# A nanobody on a VapC toxin: fitting side chains to a greasy, charged helical face

The target is a VapC-family toxin from the archaeon Vulcanisaeta, part of a type II toxin-antitoxin system; proteins of this family are typically ribonucleases. The site is chemically mixed. Its helices present leucine, isoleucine and valine, but arginines and acidic residues lie among them, and a nearby loop adds more charge. A binder must cover the greasy surface without stranding polar groups, and it is not obvious in advance which of its positions should do which job.

The binder is a nanobody, which contacts the target mainly through its three variable loops, CDR1 to CDR3. Numbering runs sequentially along each chain shown and is not an antibody scheme. Everything below, structures and outcomes alike, is computed; no effect described here has been checked at the bench.

Target sequence: MRGKYLFDASALLLLLQRGDIITRTAVIKDIYILHLTIYEIGNVLWKEAHVLKRIRDPHRTAEIVQEILKQINMLADPPLAEVLRLSLSKGLTFYDASYVYAAESMGMTLVTEDKQILKSTSSAISFKEFVDAVARDNSRH

Starting nanobody: QVQLQESGGGLVQPGGSLRLSCAASGTDVEFSYMGWYRQAPGKERELVASILISPFIFYAESVEGRFTISRDNVKNTLYLQMNSLKPEDTAMYYCRDFFSGSWGQGTQVTVSS

Predicted complex (target, then binder):
Amino acid sequence: MRGKYLFDASALLLLLQRGDIITRTAVIKDIYILHLTIYEIGNVLWKEAHVLKRIRDPHRTAEIVQEILKQINMLADPPLAEVLRLSLSKGLTFYDASYVYAAESMGMTLVTEDKQILKSTSSAISFKEFVDAVARDNSRH
Amino acid sequence: QVQLQESGGGLVQPGGSLRLSCAASGTDVEFSYMGWYRQAPGKERELVASILISPFIFYAESVEGRFTISRDNVKNTLYLQMNSLKPEDTAMYYCRDFFSGSWGQGTQVTVSS
Repeated sequence: MRGKYLFDASALLLLLQRGDIITRTAVIKDIYILHLTIYEIGNVLWKEAHVLKRIRDPHRTAEIVQEILKQINMLADPPLAEVLRLSLSKGLTFYDASYVYAAESMGMTLVTEDKQILKSTSSAISFKEFVDAVARDNSRH
Repeated sequence: QVQLQESGGGLVQPGGSLRLSCAASGTDVEFSYMGWYRQAPGKERELVASILISPFIFYAESVEGRFTISRDNVKNTLYLQMNSLKPEDTAMYYCRDFFSGSWGQGTQVTVSS
């Protein structure tokens, strides 16, 4: 596994559940997110705390998550005009088009759980496919 | 320095239950990223469950619905409640703190009639 991977929020949520992966520097150095992804994760935490009432200490939880996210590479925001053009031509939301555009323009594999993107974007893979790729590299050393 | 000590393993019949404990020192289990691994004879260690903060809890597919990871912040202890045990759950079980990379010494679970 030598490529670079752009994670959308759906894949990042699954990555955050995998302490065995998120703590491996050799893997994390090839993972990227957008600034948009930070706000999407923040909204998930808000829902867990406020709506679902599953978080006892929201501030401390956010601090821990933020420390983990600081170890993940951040891409510069993609240009608004190009993302809008892609979104309109492909029938994607602006948010989905931001991920697709960023991955394509930077030559990255998009990791996502969005079934429409997985079906329509040949360079996109699921989180499970990403984990399988990481497992193969670990076993070969 | 992080130190982890597992206990609660033993011999149990299929369908039975066990609760594993992992006592920690040198780290605060409430704010650490911790997990349980298992290793059956001739196999590699595999992650069984891990916990950071809700919603960031993971279970391997083979144990989901049967095992529950939890912690007691007062006792600074991580738990693995194992229900509906099967012979294929037989393994040495290890606690791990992902942030420090530390492992416990393991506790044996044997599921057999």

The starting design was the first reference. Each variant was compared with the reference of the moment and replaced it only if predicted to bind better.

## 1. Serine in place of Ile53

Serine in place of Ile53, in CDR2, yielded a binder predicted to grip the target more firmly than the reference. Ile53 had packed on the target's Thr61; the smaller Ser53 made only slight contact with Thr61 and the target's Ile55. The contacts do not explain the gain, since they shrank. Ser53 was carried forward.

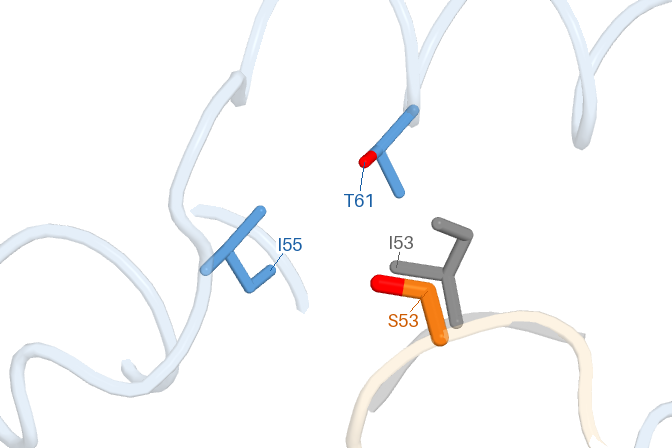
Serine (orange) in place of Ile53 (gray), with target residues Ile55 and Thr61 in blue. These views use one predicted model apiece and draw its polar contacts as dashes; the text counts only contacts that most of the models share.

## 2. Phenylalanine in place of Tyr33 and arginine in place of Ser50

Introduce phenylalanine in place of Tyr33 (CDR1) and arginine in place of Ser50 (CDR2), and what you got was a large predicted decline in binding. In the reference, Tyr33 hydrogen-bonded to the target backbone from Leu16 to Gly19 and packed on Gly19 and Ile22, while Ser50 hydrogen-bonded to the backbone of Gln17. The variant's placement could not be modelled reliably. Phenylalanine cannot make tyrosine's side-chain hydrogen bonds, which may have contributed, but the two replacements were not separated. The reference stood.

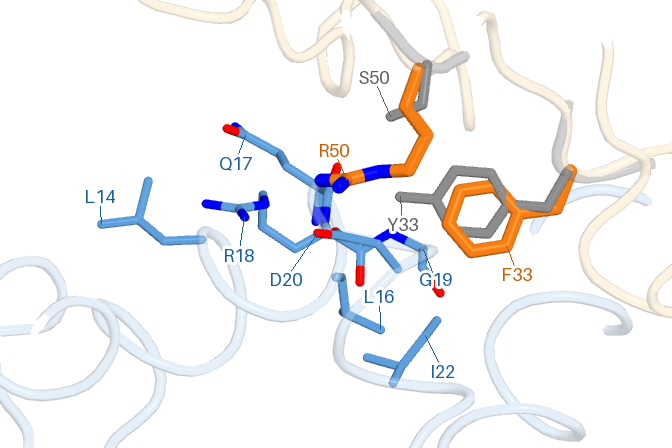
Phenylalanine in place of Tyr33 and arginine in place of Ser50, laid onto the earlier design's pose, near target residues Leu16 to Asp20.

## 3. Arginine in place of Ser54

For the variant with arginine in place of Ser54, in CDR2, binding to the target probably deteriorated. Ser54 had hydrogen-bonded to the target's Glu48 and packed on the target's Arg54. The new arginine kept only the packing on Arg54. Two positive charges side by side are a plausible cost, on top of the lost hydrogen bond. Ser54 was retained.

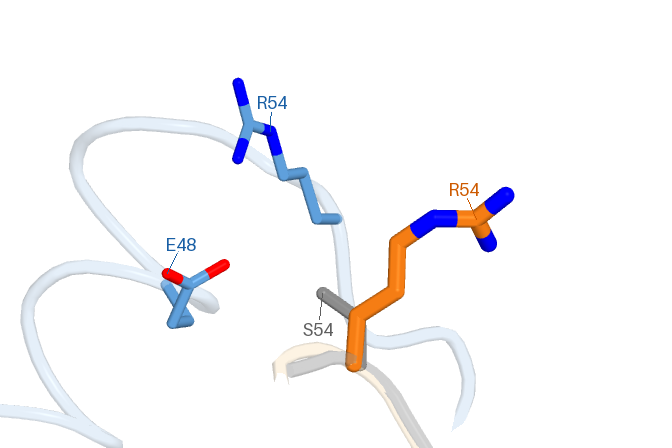
Arginine in place of the binder's Ser54, with target residues Glu48 and Arg54.

## 4. Valine in place of Phe56 and leucine in place of Phe98

The modelled effect of valine in place of Phe56 (CDR2) and leucine in place of Phe98 (CDR3) was a large reduction in target engagement relative to the reference. Phe56 had packed on the target's Leu13, Leu16, Gln17, Leu45 and Val65, and Phe98 on Gly19 and Asp20. No dependable pose emerged for the variant. Both new side chains are greasy but smaller, so lost bulk may be the problem; which position mattered more is unknown. Both phenylalanines stayed.

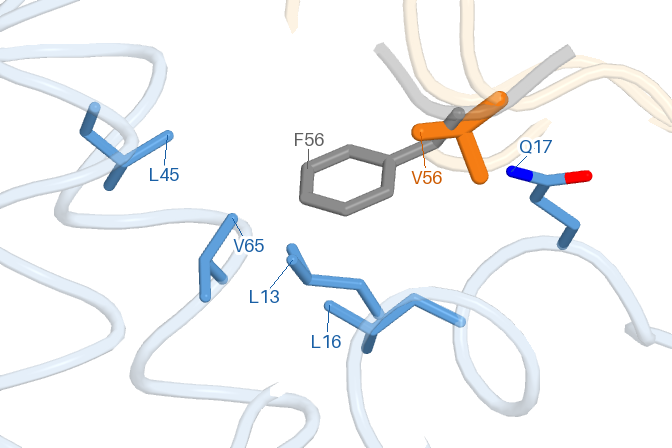
Valine in place of Phe56, with target residues Leu13, Leu16, Gln17, Leu45 and Val65.

## 5. Tryptophan in place of Tyr33

Carrying tryptophan in place of Tyr33, the binder formed an interaction computed to match that of the reference. The hydrogen bonds to the target backbone disappeared, but Trp33 packed more widely, from Leu16 to Gly19 and on Ile22 and Ile68. The larger aromatic surface may have offset the lost polar contacts. Without a predicted gain, the variant was not adopted.

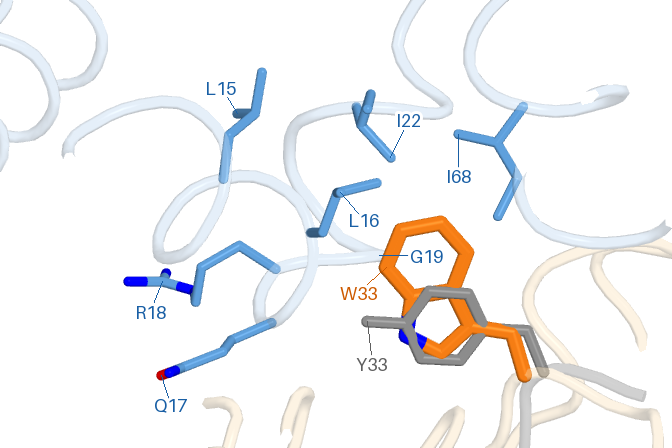
Tryptophan in place of Tyr33, with target residues including Leu16, Arg18, Ile22 and Ile68.

## 6. Threonine in place of Ser53 and phenylalanine in place of Ile57

Threonine in place of Ser53 and phenylalanine in place of Ile57, both in CDR2, yielded a binder predicted to grip the target about as firmly as the reference. Thr53 packed on the target's Thr61, where Ser53 had made only slight contact. Phe57, like Ile57, touched Gln17 only lightly. Elsewhere, Phe56 lost its packing on Val65 and Leu52 its packing on Ile64, which may have balanced the small gain. The reference was unchanged.

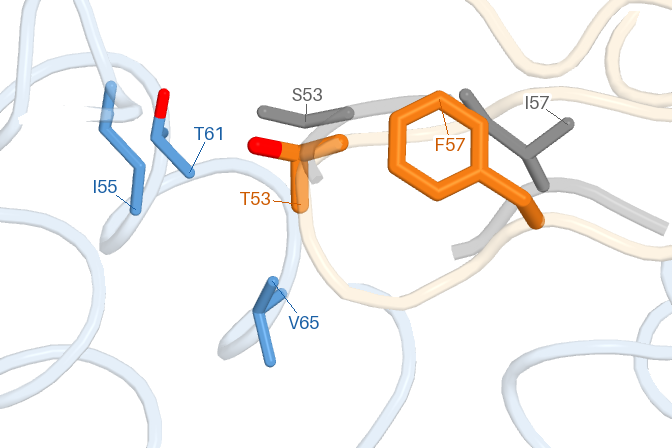
Threonine in place of Ser53 and phenylalanine in place of Ile57, with target residues Ile55, Thr61 and Val65.

## 7. Tyrosine in place of Leu52 and tryptophan in place of Phe58

Introduce tyrosine in place of Leu52 and tryptophan in place of Phe58, both in CDR2, and what you got was a large predicted decline in binding. Leu52 had packed on the target's Ile64, and Phe58 on Gln17 and Arg18. The variant had no trustworthy pose, so its contacts cannot be read. Both replacements are bulkier and may have fitted poorly, but neither can be singled out. The reference remained.

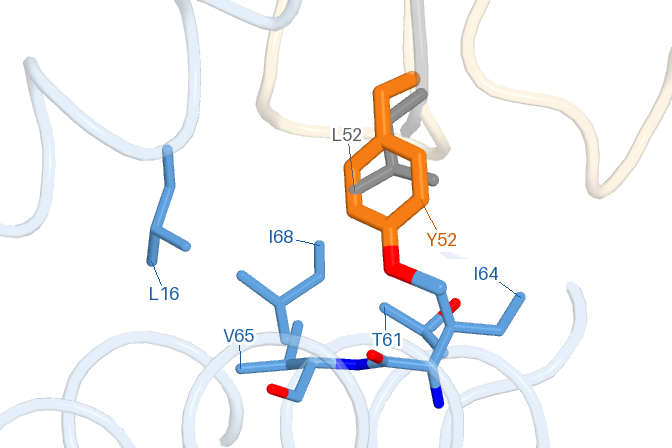
Tyrosine in place of Leu52, with target residues Leu16, Thr61, Ile64, Val65 and Ile68.

## 8. Methionine in place of Phe58

For the variant with methionine in place of Phe58, binding to the target probably deteriorated. Met58 still packed on the target's Gln17 and Arg18, as Phe58 had, although Phe56 lost its contact with Val65. One possible reason is the loss of a flat aromatic ring beside Arg18. Phe58 was kept.

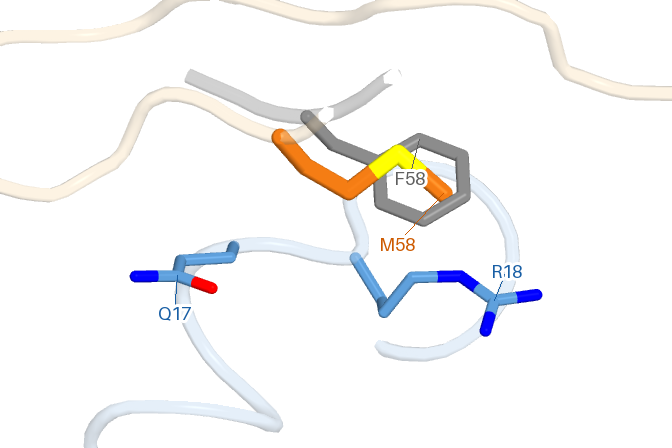
Methionine in place of Phe58, with target residues Gln17 and Arg18.

## 9. Histidine in place of Tyr33 and phenylalanine in place of Leu52

The modelled effect of histidine in place of Tyr33 and phenylalanine in place of Leu52 was improved target engagement relative to the reference. His33 kept hydrogen bonds to the backbone of Leu16, Gln17 and Gly19, giving up the one to Arg18 and the packing on Ile22. Phe52 packed on Val65 as well as Ile64, so greater greasy coverage may have helped. The contributions were not separated, and both replacements were carried forward.

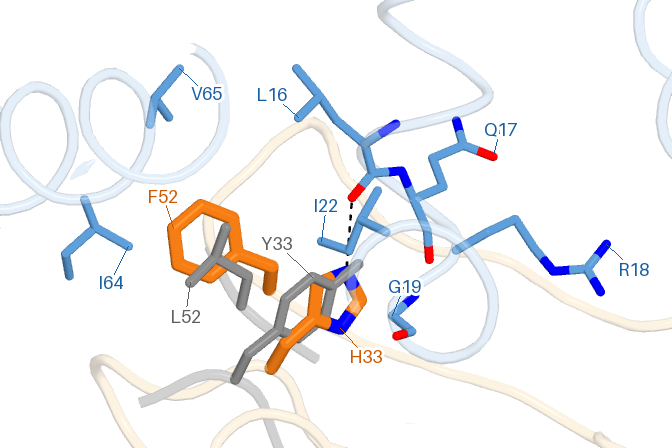
Histidine in place of Tyr33 and phenylalanine in place of Leu52, with target residues including Leu16, Gln17, Gly19, Ile64 and Val65.

## 10. Aspartate in place of Ser54

Carrying aspartate in place of Ser54, the binder formed an interaction computed to be much weaker than that of the reference. Ser54's hydrogen bond to the target's Glu48 was lost, and only slight contact with the target's Arg54 remained. Repulsion between aspartate and Glu48, both negative, is a likely contributor. Ser54 stayed in place.

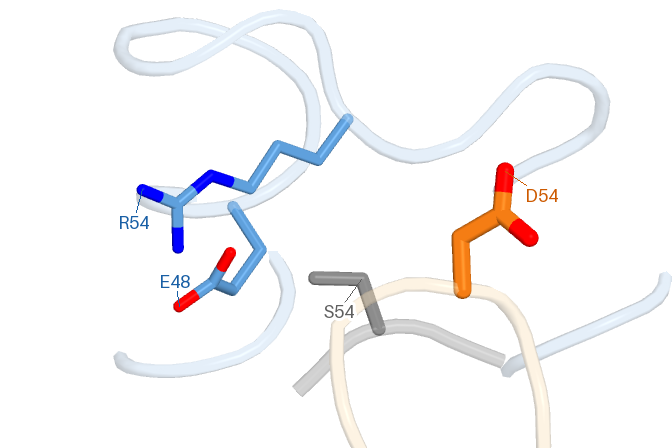
Aspartate in place of the binder's Ser54, with target residues Glu48 and Arg54.

## 11. Tyrosine in place of Phe58

Tyrosine in place of Phe58 yielded a binder predicted to grip the target about as firmly as the reference. Tyr58 packed on the target's Gln17 and Arg18, just as Phe58 had. The aromatic ring was preserved, and the added hydroxyl made no recorded contact. The reference kept Phe58.

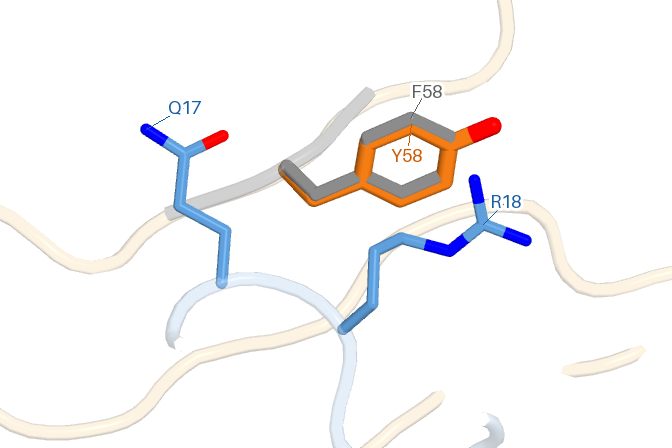
Tyrosine in place of Phe58, with target residues Gln17 and Arg18.

## 12. Tyrosine in place of Phe31 and tryptophan in place of His33

Introduce tyrosine in place of Phe31 and tryptophan in place of His33, both in CDR1, and what you got was a large predicted decline in binding. Tyr31 kept Phe31's packing on the target's Asp57, Arg60 and Ile64 and added a hydrogen bond to Asp57. Trp33 packed broadly but lost histidine's hydrogen bonds to the target backbone, a possible cause, though the pair was not separated. The reference stood.

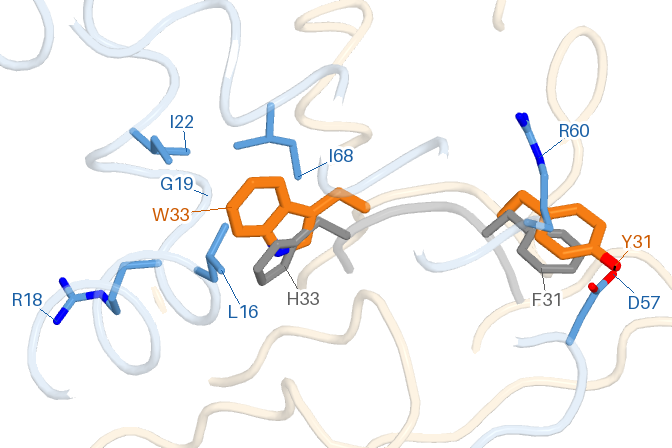
Tyrosine in place of Phe31 and tryptophan in place of His33, with target residues including Leu16, Ile22, Asp57 and Arg60.

## 13. Isoleucine in place of Pro55 and tyrosine in place of Phe58

For the variant with isoleucine in place of Pro55 and tyrosine in place of Phe58, both in CDR2, binding to the target probably improved. Pro55 had packed on the target's Val44 and Glu48; the new isoleucine packed on the target's Glu48, Arg54 and Ile55. Ser54 exchanged its hydrogen bond to Glu48 for one to the backbone of Arg54. Tyrosine at position 58 had been neutral alone in this same background, so the gain probably depended on the isoleucine. Both replacements entered the reference.

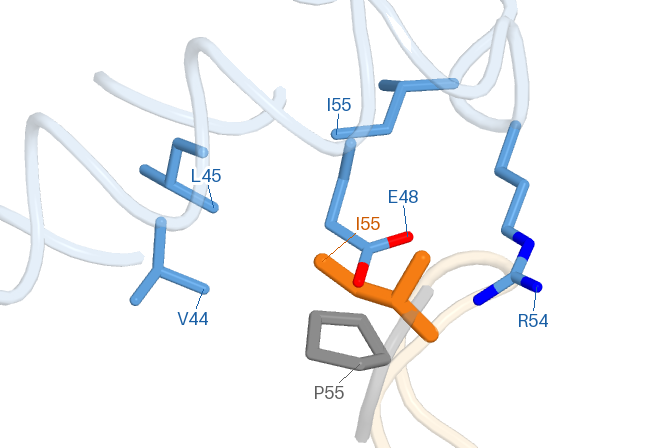
Isoleucine in place of the binder's Pro55, with target residues Val44, Leu45, Glu48, Arg54 and Ile55.

## 14. Lysine in place of Ser53

The modelled effect of lysine in place of Ser53 was reduced target engagement relative to the reference. Yet Lys53 gained a salt bridge with the target's Asp57 and packed on Thr61, where Ser53 had made only slight contact. Phe31 lost its packing on Asp57, but the contacts as a whole do not explain the decline. Ser53 was retained.

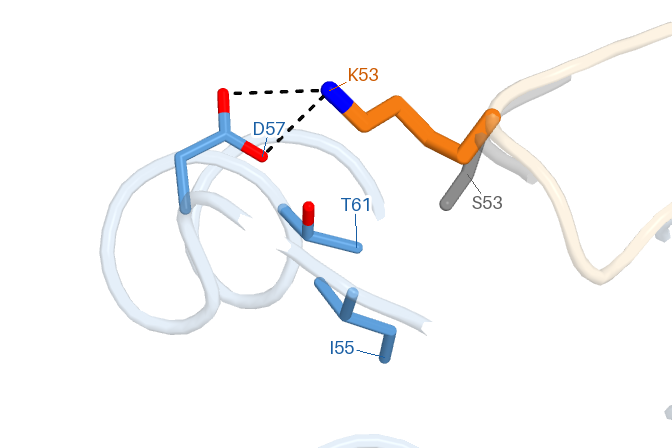
Lysine in place of Ser53, with target residues Ile55, Asp57 and Thr61.

## 15. Serine in place of Phe56 and asparagine in place of Phe98

Carrying serine in place of Phe56 and asparagine in place of Phe98, the binder formed an interaction computed to be much weaker than that of the reference. Phe56 had packed on the target's Leu13, Leu16, Gln17 and Leu45, and Phe98 on Gly19 and Asp20. No reliable pose was found. Small polar side chains are poor substitutes for aromatic ones against leucines, a likely factor at position 56, but the two effects remain entangled. The reference was unchanged.

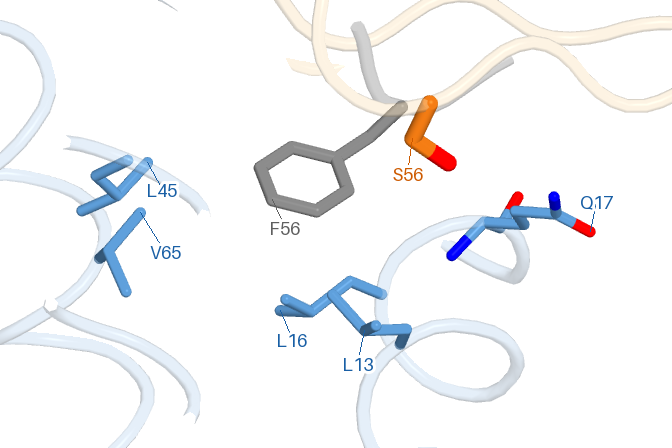
Serine in place of Phe56, with target residues Leu13, Leu16, Gln17, Leu45 and Val65.

## 16. Aspartate in place of Ser54, in the newer background

Aspartate in place of Ser54, now beside the binder's Ile55 and Tyr58, yielded a binder predicted to grip the target about as firmly as the reference. Ser54 had hydrogen-bonded to the backbone of the target's Arg54; Asp54 instead bonded to the backbone of Arg56 and packed on the target's Ile55. Ser53 also gained contact with Thr61. These new contacts may have compensated for the lost one. Ser54 remained in the reference.

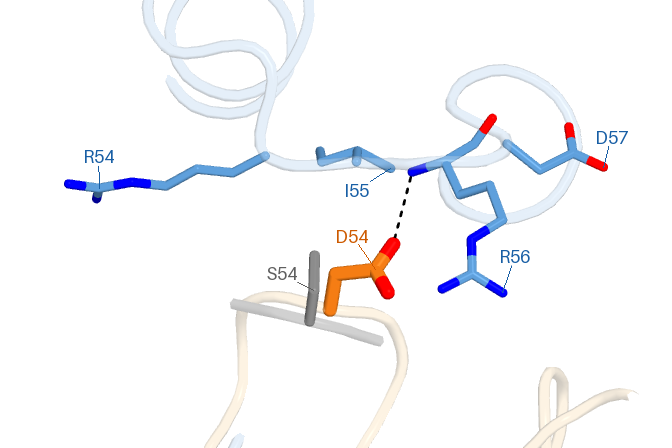
Aspartate in place of the binder's Ser54, with target residues Arg54, Ile55, Arg56 and Asp57.

## 17. Asparagine in place of Glu30 and leucine in place of Tyr58

Introduce asparagine in place of Glu30 (CDR1) and leucine in place of Tyr58 (CDR2), and what you got was a large predicted decline in binding. Glu30 had formed a salt bridge with the target's Arg56; neutral Asn30 made no lasting contact. Leu58 packed on Arg18 but no longer on Gln17. Losing the charge pair and the aromatic ring could each have hurt, and the variant does not apportion the damage. Neither replacement was kept.

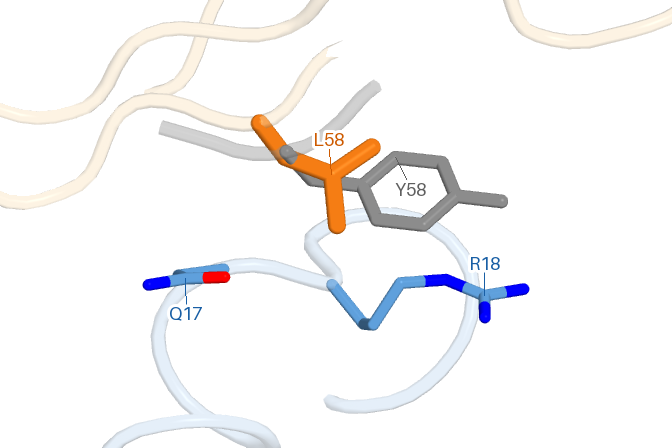
Leucine in place of Tyr58, with target residues Gln17 and Arg18.

## 18. Leucine in place of Ile55 and asparagine in place of Phe56

For the variant with leucine in place of Ile55 and asparagine in place of Phe56, both in CDR2, binding to the target probably deteriorated by a large margin. The binder's Ile55 had packed on the target's Glu48, Arg54 and Ile55, and Phe56 on Leu13, Leu16, Gln17 and Leu45. The variant could not be placed with confidence. Putting polar asparagine against leucines is a plausible cause, but leucine's share is unknown. The reference stood.

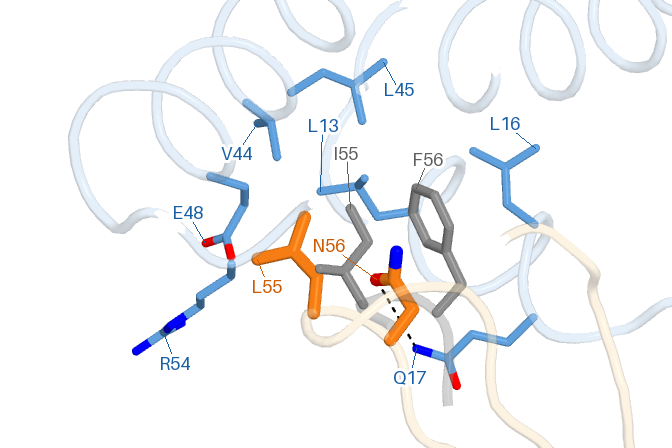
Leucine in place of the binder's Ile55 and asparagine in place of Phe56, with target residues including Leu13, Leu16, Leu45, Glu48 and Arg54.

## The final design

The best design was therefore the variant from section 13, carrying Ser53, His33, Phe52, Ile55 and Tyr58. It was predicted to bind far better than the starting nanobody.

Final nanobody: QVQLQESGGGLVQPGGSLRLSCAASGTDVEFSHMGWYRQAPGKERELVASIFSSIFIYYAESVEGRFTISRDNVKNTLYLQMNSLKPEDTAMYYCRDFFSGSWGQGTQVTVSS

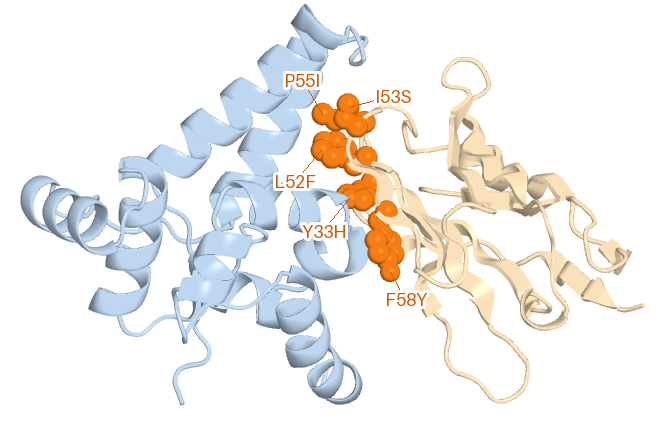
The whole final complex, target pale blue and binder pale orange, with side chains that differ from the start as orange spheres.

## What this target wants from a binder

The predictions favor an aromatic anchor at position 56, set against the target's Leu13, Leu16 and Leu45. Valine, serine and asparagine there all accompanied large losses, though always with a second replacement. Phe98, over Gly19 and Asp20, also looks worth keeping, on similarly entangled evidence.

Position 58 favors a ring of moderate size against Gln17 and Arg18: phenylalanine and tyrosine were equivalent, and methionine was worse. Tryptophan and leucine failed only in company. Position 33 favors a side chain that can hydrogen-bond to the target backbone around Leu16 to Gly19. Histidine served in the best design; tryptophan was neutral in one background and part of a large loss in another.

At position 52, phenylalanine against Ile64 and Val65 accompanied a gain, and at position 55 isoleucine probably brought one. Position 53 favors something small and uncharged: serine beat isoleucine, and lysine lost ground despite its salt bridge. Position 54 is safest as serine, because arginine was worse and aspartate ranged from harmful to neutral with its surroundings. Glu30, paired with Arg56, is best left alone until it is tested singly.

The broader lesson is to keep the aromatic contacts and the backbone hydrogen bonds together, and to be wary of adding charge on the strength of one attractive contact.